Antibody variants against ribosomal protein bS16

The target was small ribosomal subunit protein bS16 from Acholeplasma laidlawii.

Target sequence: MAVKLRLQRFGNHKRPFYRIVAADAKAPRDGKFLEIVGTYEPIKGAVAVDSEKVQAWMNNGAQPTDTVKSLFKKFNVLNK

Starting antibody Fv, numbered sequentially along each chain: VH: EVTLKESGPALVKPTQTLTLTCTFSGFTLTTSGEVLGWIRQPPGKALEWLANIYGNDYKDYNPSLKNRLTISKDTSKNQVVLTMTNMDPVDTATYYCARVELRVPRVWGQGTMVTVSS VL: DIQMTQSPSSLSASVGDRVTITCLASEDIRGYLAWYQQKPGKAPKLLIYAAYRLQSGVPSRFSGSGSGTDYTLTISSLQPEDFATYYCQQYNDEPWTFGGGTKVEIK

The two are predicted to dock like this:
């Protein structure tokens, strides 16, 4: 089973809010997920992650999507 | 370990401005994912969210109170300050600050009781 | 604003009882629901977030369920330290709003 770290859209049309989730790569983008590992609030310019959970998933082979990679880099949220 | 402690006056007269300070430790409130919020609770009543401040200085206010509230931080002192203007007896409440993580207030201070009366 | 209606407002129970508290949102909150325990003179303590996820350090007798507008907190076997007031809170949209509370008392 291939696991991705990806954005899942939540929030309303005018105040977008995303979860960063670990999900099966075959699952629909807004479908089932295995774990919530973070949030992204674009209007607030805020990214929060549980870095221990993110690192654990990545150590077990999970791949962040290009969008999630860009967020992690832009906001410098992985410190360990 | 994250800790938070509220301080300010116990008694305020109607029309005065309330200033509350939250002194915190265990995080720095300097990154965009770090958030501190204020919540109040009138005696015997439900909790009411007031405001959040983010490590990147983004600020959220409850719309019902937006013109009365100002939130600011001094990260060199590990403090957040909430100011609420034009106090009224209905604003009598225990005021809490809290560390917000993933949009949820997870660690709360013990609260400070503020009574508004003549 | 999203209105949160808790029921019951109070209940009496004995140690060992299964206790169920419900929270109804005025619109879909998509599982962005937290539960808090509050004892007199103390700050609220987070029990459950994301409708069903247990906060670290919270006993497994606490559980949450629900979706859409309907949510439930269950205490599977009530303990003496569980007599308190419980609040739900939605964090789907700002302002975050809380339920009116459920006081759990000794029968």
């Amino acid at each position: 089973m291939a696991v991705k770290l990806r954005l899942q859209r939540f929030g309303n049309h005018k105040r977008p809010f995303y979860r960063i989730v670990a999900a099966d790569a075959k699952a629909p983008r807004d479908g089932k997920f295995l774990e919530i590992v973070g949030t992204y609030e674009p209007i607030k310019g805020a990214v929060a992650v549980d870095s221990e959970k993110v690192q654990a998933w990545m150590n077990n082979g999970a791949q962040p999507t290009d969008t999630v990679k860009s967020l992690f880099k832009k906001f410098n949220v992985l410190n360990k | 370990e994250v800790t938070l402690k509220e301080s300010g006056p116990a008694l305020v007269k109607p029309t005065q401005t309330l200033t509350l300070t939250c002194t915190f430790s265990g995080f720095t409130l300097t990154t965009s994912g770090e958030v501190l919020g204020w919540i109040r609770q009138p005696p015997g009543k439900a909790l009411e969210w007031l405001a959040n401040i983010y490590g990147n200085d983004y600020k959220d206010y409850n719309p019902s109170l937006k013109n009365r509230l100002t939130i600011s931080k001094d990260t060199s002192k590990n403090q957040v300050v909430l100011t609420m203007t034009n106090m009224d007896p209905v604003d009598t409440a225990t005021y809490y600050c809290a560390r917000v993580e993933l949009r949820v207030p997870r660690v709360w201070g013990q609260g400070t009781m503020v009574t508004v009366s003549s | 604003d999203i209105q949160m209606t808790q029921s019951p407002s109070s209940l009496s129970a004995s140690v060992g009882d299964r206790v169920t508290i419900t929270c109804l949102a005025s619109e879909d909150i998509r599982g962005y629901l937290a539960w808090y325990q509050q004892k007199p003179g103390k700050a609220p303590k987070l029990l459950i977030y994301a409708a069903y996820r247990l906060q670290s350090g919270v006993p497994s007798r606490f559980s949450g369920s629900g979706s859409g507008t309907d949510y439930t907190l269950t205490i599977s076997s009530l303990q003496p330290e569980d007599f308190a007031t419980y609040y739900c809170q939605q964090y789907n949209d700002e302002p975050w709003t809380f339920g009116g509370g459920t006081k759990v008392e000794i029968k």

All structures and effects on binding described here were computed, and only experiments could confirm them.

The first design carried VH G33S and ranked worse than its parent, the starting antibody. In CDR-H1, Gly33 had made a backbone-to-backbone hydrogen bond with target Val47. The serine variant could not be placed reliably on the target, so its contacts offered no explanation.

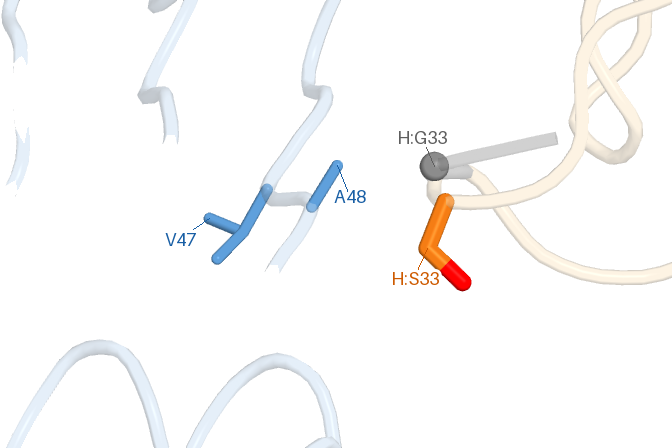
VH G33S is shown near target Val47 and Ala48, with the old side chain in gray, the new one in orange and target residues in blue. Only one of the repeated predictions is pictured each time, with dashes for its possible hydrogen bonds; some don't hold up in repeat predictions, and the text doesn't count them.

Isoleucine at the same position, VH G33I, was strongly disfavored by the calculation. Again the modelled complex was too uncertain to interpret. A bulky, beta-branched side chain may have been hard to fit where the loop approached the backbone of target Val47.

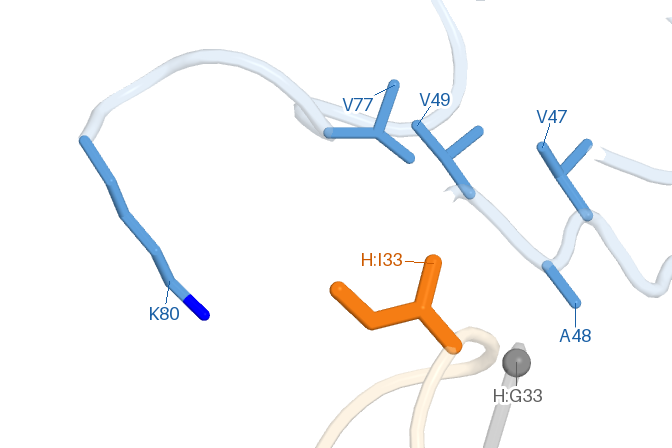
VH G33I is shown with target Val47, Ala48, Val49, Val77 and Lys80.

Pairing VH N56D with VL D93W gave a design that ranked far worse. In the parent, Asn56 of CDR-H2 hydrogen-bonded to the backbone of target Lys44 and Gly45, while Asp93 of CDR-L3 formed a salt bridge with target Arg15. Aspartate lacks asparagine's hydrogen-bond donor and tryptophan has no charge, so either swap could have hurt. No dependable structure emerged, and their effects could not be separated.

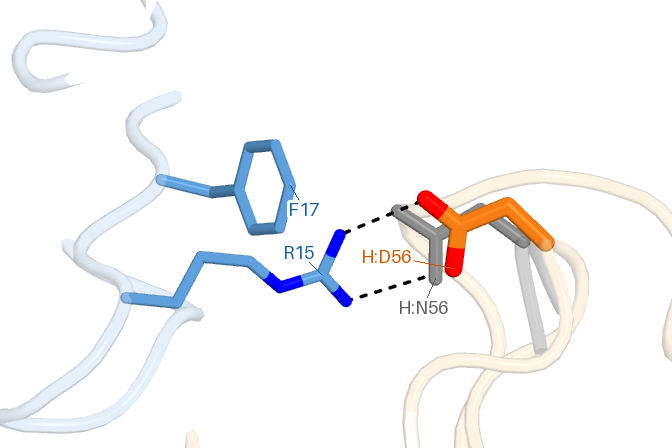
VH N56D is shown near target Arg15 and Phe17, with the parent superimposed on the variant's pose.

VL D93Y, made alone, ranked about level with the parent. The salt bridge to target Arg15 gave way to tyrosine packing against target Asn12. Elsewhere, VH Arg103 came to rest against target Glu41, and VL Arg53 reached target Phe33 and the Leu34 backbone. These gains may have offset the lost charge pair. The swap was not kept.

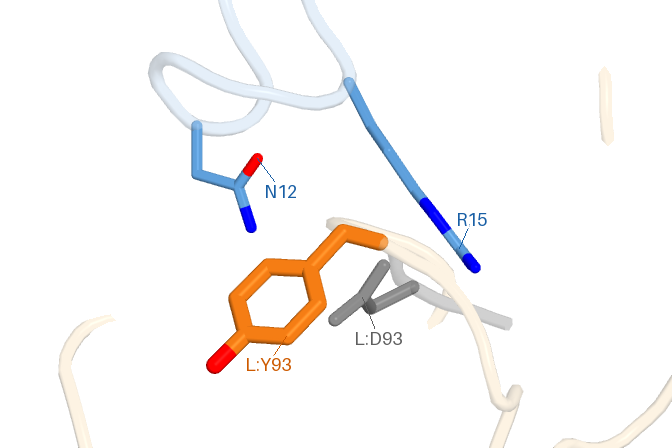
VL D93Y is shown beside target Asn12 and Arg15.

The calculation was also indifferent to VL R30Y in CDR-L1. Arginine had lain against target Gly11 and hydrogen-bonded to its backbone. Tyrosine instead leaned on target Phe10, with its own backbone bonding to target Arg19, and VH Thr28, Thr31 and Glu34 picked up target Lys80. The new arrangement brought no clear advantage, and the starting antibody remained the parent.

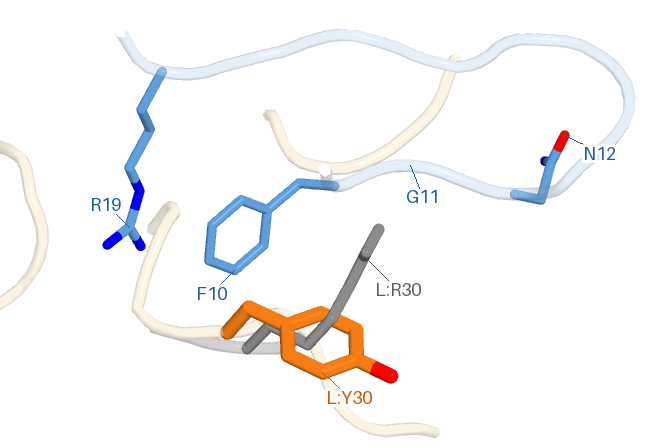
VL R30Y is shown with target Phe10, Gly11, Asn12 and Arg19.

The next design combined VH G33S with VL Y32S and ranked far better. VH Ser33 packed against target Ala48 in place of glycine's backbone bond to Val47. In CDR-L1, Tyr32 had pressed against target Phe10, Phe17 and Arg19 and hydrogen-bonded to that arginine, whereas serine only grazed them. Meanwhile, the backbone of neighboring VL Gly31 bonded to target Arg19, VH Asp60 gained a salt bridge with target Arg15, and VH Arg103 packed against target Glu41.

Removing the large ring may have let the antibody settle differently on the target. Since VH G33S alone had been disfavored, the light-chain swap evidently mattered, but it was never tried alone, so the contribution of VH Ser33 stayed unclear. Both serines were carried forward in the new parent.

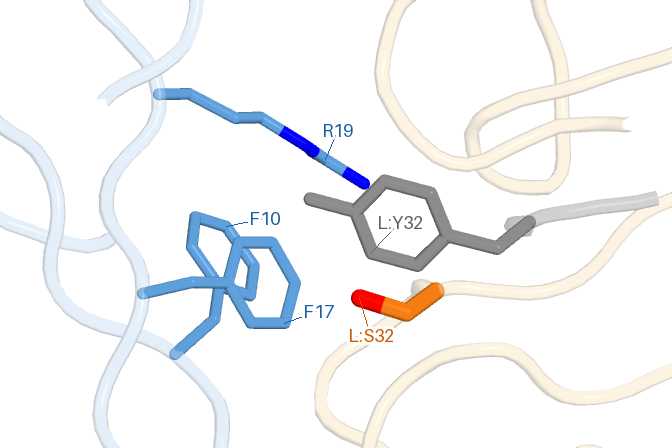
VL Y32S is shown with target Phe10, Phe17 and Arg19.

Against this parent, VL Y52F made little difference to the ranking. The CDR-L2 tyrosine had only brushed target Lys32 and Phe33, while phenylalanine packed against Phe33. New contacts appeared elsewhere, including VH Tyr58 with target Ile43, but VL Arg53 lost its hold on Phe33. One residue may simply have replaced its neighbor on that ring, and Tyr52 stayed.

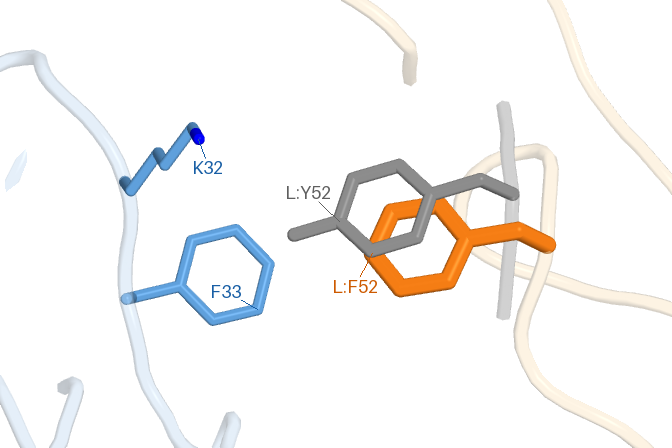
VL Y52F is shown next to target Lys32 and Phe33.

VL R30N was computed to be roughly neutral and was set aside. In this parent, Arg30 lay against target Phe10 and hydrogen-bonded to the backbone of target Arg9. Asparagine kept only the packing. Together with the earlier tyrosine, this suggested that the position did not need a positive charge.

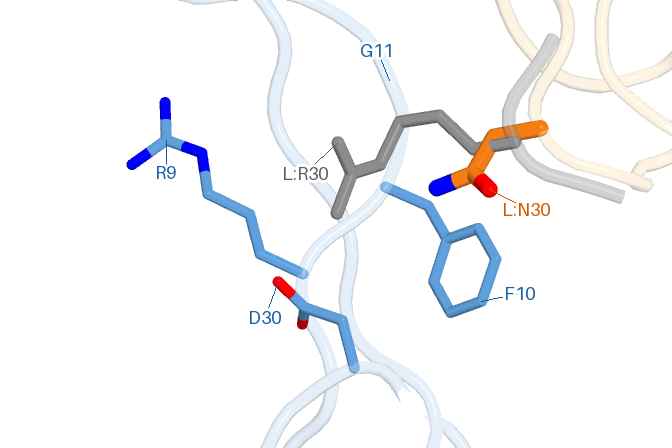
VL R30N is shown among target Arg9, Phe10, Gly11 and Asp30.

In CDR-H3, VH E101H was favored by the calculation. Glutamate had made no lasting contact with the target, and histidine only skimmed target Ala48, Val49 and Asp50. Nearby, however, VH Ser32 and Ser33 gained hydrogen bonds to the backbone of target Gly45 and Val47, respectively. VL Ser32 also bonded to target Arg19, although VL Arg53 slipped off target Phe33. Removing a negative charge near Asp50 plausibly eased repulsion and helped the surrounding loops fit. This design became the parent.

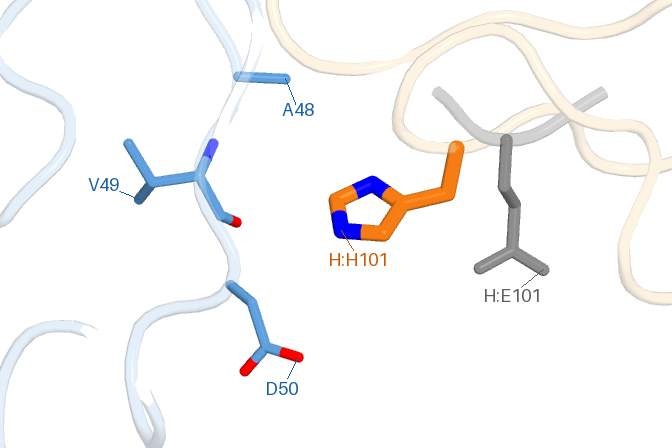
VH E101H is shown with target Ala48, Val49 and Asp50.

The design with VH S33Y ranked far worse. Serine had bonded to the backbone of target Val47 while touching Ala48. Tyrosine kept the Ala48 contact and reached target Lys80, but gave up that backbone bond. VH Ser32 also lost its bond to Val47, as did VH Asn56 to target Gly45 and VL Ser32 to target Arg19. The ring probably disturbed the close fit along the target backbone, at a cost that new contacts elsewhere did not repay.

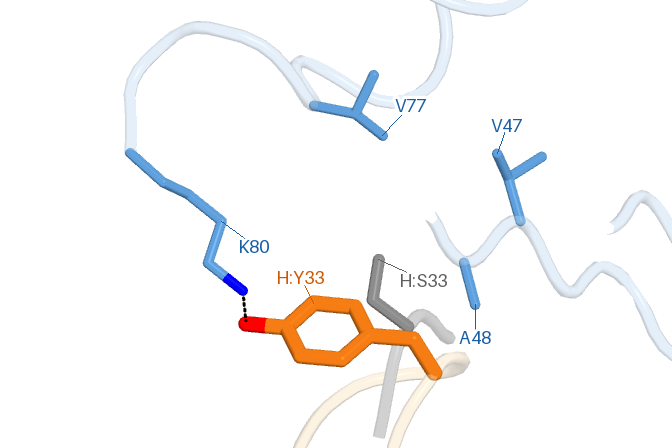
VH S33Y is shown with target Val47, Ala48, Val77 and Lys80.

VL R53T left the ranking essentially unchanged and was not adopted. This CDR-L2 arginine had hydrogen-bonded to the backbone of target Leu34 and rested against Glu35, whereas threonine made no consistent contact. Those arginine interactions therefore seemed to be worth little overall.

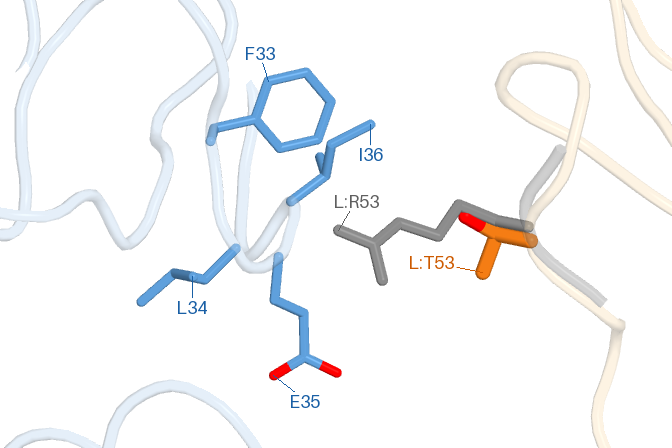
VL R53T is shown near target Phe33, Leu34, Glu35 and Ile36.

Shortening an acidic side chain in CDR-L3 with VL E94D was neither favored nor disfavored. Aspartate preserved glutamate's salt bridges with target Arg15 and Lys44, perhaps because those long, flexible partners could adjust to the shorter reach. The parent kept Glu94.

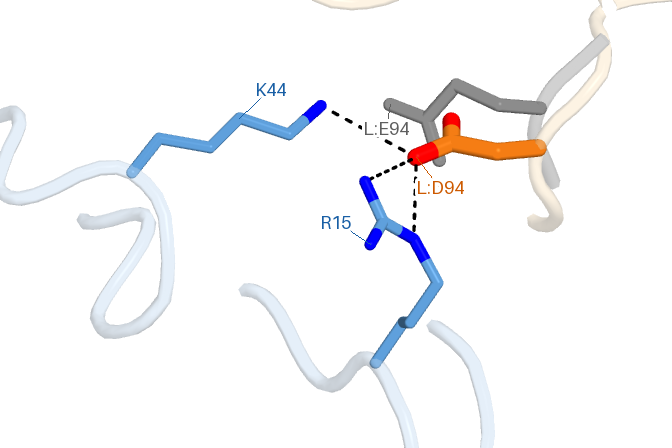
VL E94D is shown with target Arg15 and Lys44.

VL R53I was computed to be favorable. In place of arginine's contacts with target Leu34 and Glu35, isoleucine packed against the hydrophobic side chains of target Phe33 and Ile36. VL Asp93 also gained a salt bridge with target Arg15 while losing its packing on Asn12, and VL Ser32 lost its bond to target Arg19. Because threonine had removed the same charge without benefit, the added nonpolar packing was the likelier explanation. Ile53 was carried into the new parent.

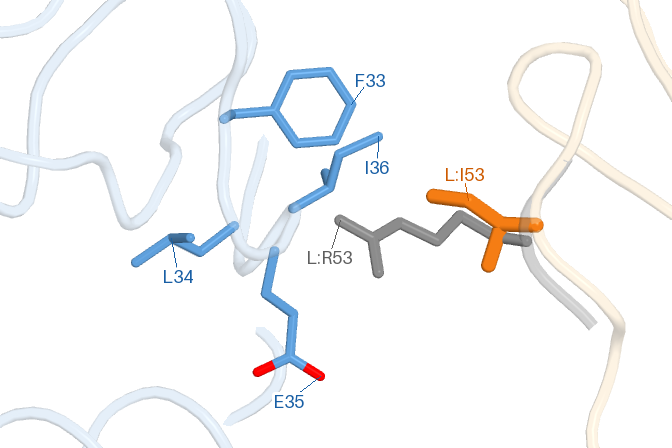
VL R53I is shown beside target Phe33, Leu34, Glu35 and Ile36.

Together, VH R103I and VL A50W ranked worse than that parent. In CDR-H3, Arg103 had packed against target Phe17 and Glu41 and formed a salt bridge with the glutamate, despite lying near the positive charge of target Lys44. Isoleucine kept the packing and added target Thr39, but could not pair charges. In CDR-L2, Ala50 had scarcely reached target Arg19 and Ile36, while tryptophan covered both, along with Phe10 and Phe17. Hydrogen bonds from VH Ser32, VL Gly31 and VL Asn92 disappeared. The missing salt bridge, crowding by tryptophan, or both could have been responsible.

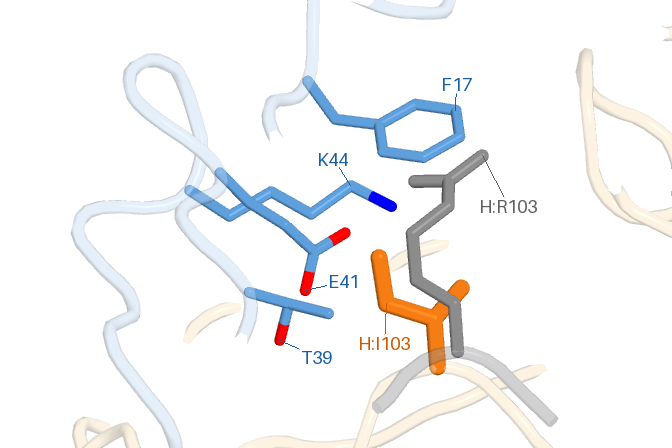
VH R103I is shown with target Phe17, Thr39, Glu41 and Lys44.

The calculation disfavored VL N92L in CDR-L3. Asparagine had sat against target Gly11 and hydrogen-bonded to its backbone; leucine, whose side chain cannot make such a bond, lay against target Phe10 instead. VL Asp93 lost its hydrogen bond to target Asn12, and VL Ile53 left target Ile36. Although hydrogen bonds formed elsewhere, the polar attachment to this target loop appeared to matter more.

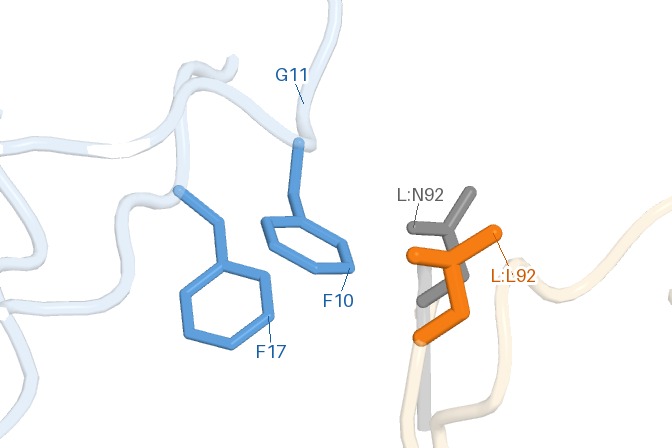
VL N92L is shown near target Phe10, Gly11 and Phe17.

VH S33Y, now made in the parent containing VL Ile53, was computed to be strongly unfavorable. Serine and tyrosine both packed against target Ala48, but with tyrosine, VH Ser32 lost its bonds to the backbone of target Gly45 and Val47, and VL Asp93 lost its salt bridge with target Arg15. A new bond from VH His101 to target Asp50 did not make up the difference. Ser33 had no backbone bond to lose in this parent, which suggested that the ring did its harm by displacing neighbors.

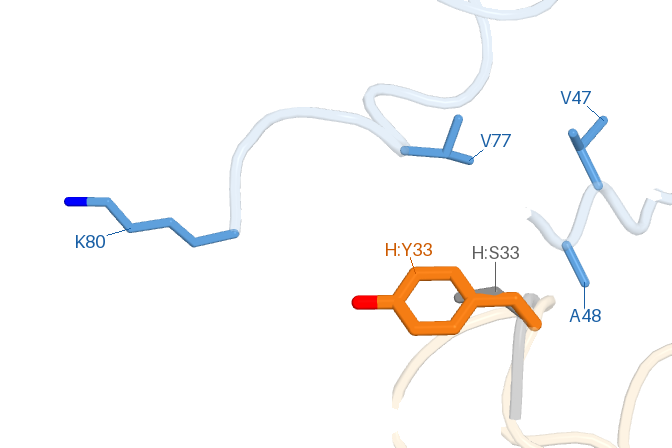
VH S33Y is shown in the VL Ile53 background with target Val47, Ala48, Val77 and Lys80.

The best design overall carried VH G33S and E101H with VL Y32S and R53I. It ranked far better than the starting antibody, and its interface was predicted with confidence.

Final sequence: VH: EVTLKESGPALVKPTQTLTLTCTFSGFTLTTSSEVLGWIRQPPGKALEWLANIYGNDYKDYNPSLKNRLTISKDTSKNQVVLTMTNMDPVDTATYYCARVHLRVPRVWGQGTMVTVSS VL: DIQMTQSPSSLSASVGDRVTITCLASEDIRGSLAWYQQKPGKAPKLLIYAAYILQSGVPSRFSGSGSGTDYTLTISSLQPEDFATYYCQQYNDEPWTFGGGTKVEIK

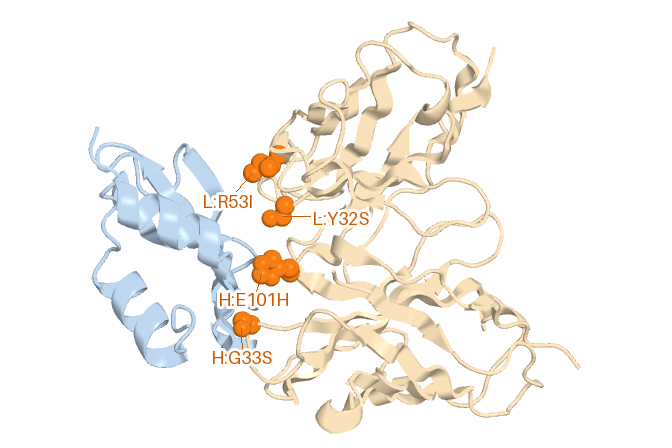
The whole final complex is shown with the target in pale blue, the antibody in pale orange and the side chains that differ from the start as orange spheres.

Taken together, the predictions favored a binder that fitted closely along the target from Gly38 to Ala48. Small side chains served in CDR-H1, where VH Ser32 bonded to the target backbone and VH Ser33 touched Ala48. VH Asn56 added backbone bonds, and VH Leu102 supplied nonpolar packing. Target Lys44 was met by aromatic VH Tyr54 and Tyr58 and acidic VH Asp60 and VL Glu94, while target Glu41 paired with VH Arg103. Several of these positions were never varied alone, so their roles rested mainly on the modelled contacts.

The calculation also preferred histidine to glutamate at VH 101 near target Asp50, a small residue at VL 32 when paired with VH Ser33, a hydrophobic side chain at VL 53 against target Phe33 and Ile36, and a hydrogen-bonding amide at VL 92 beside target Gly11. VL 30, 52, 93 and 94 tolerated the single swaps tried. The predictions argued against bulk at VH 33, leucine at VL 92, and the pairs VH N56D with VL D93W and VH R103I with VL A50W. Extra packing tended to be disfavored when it came at the expense of the backbone hydrogen bonds around target Gly11 and Val47 that the best design retained.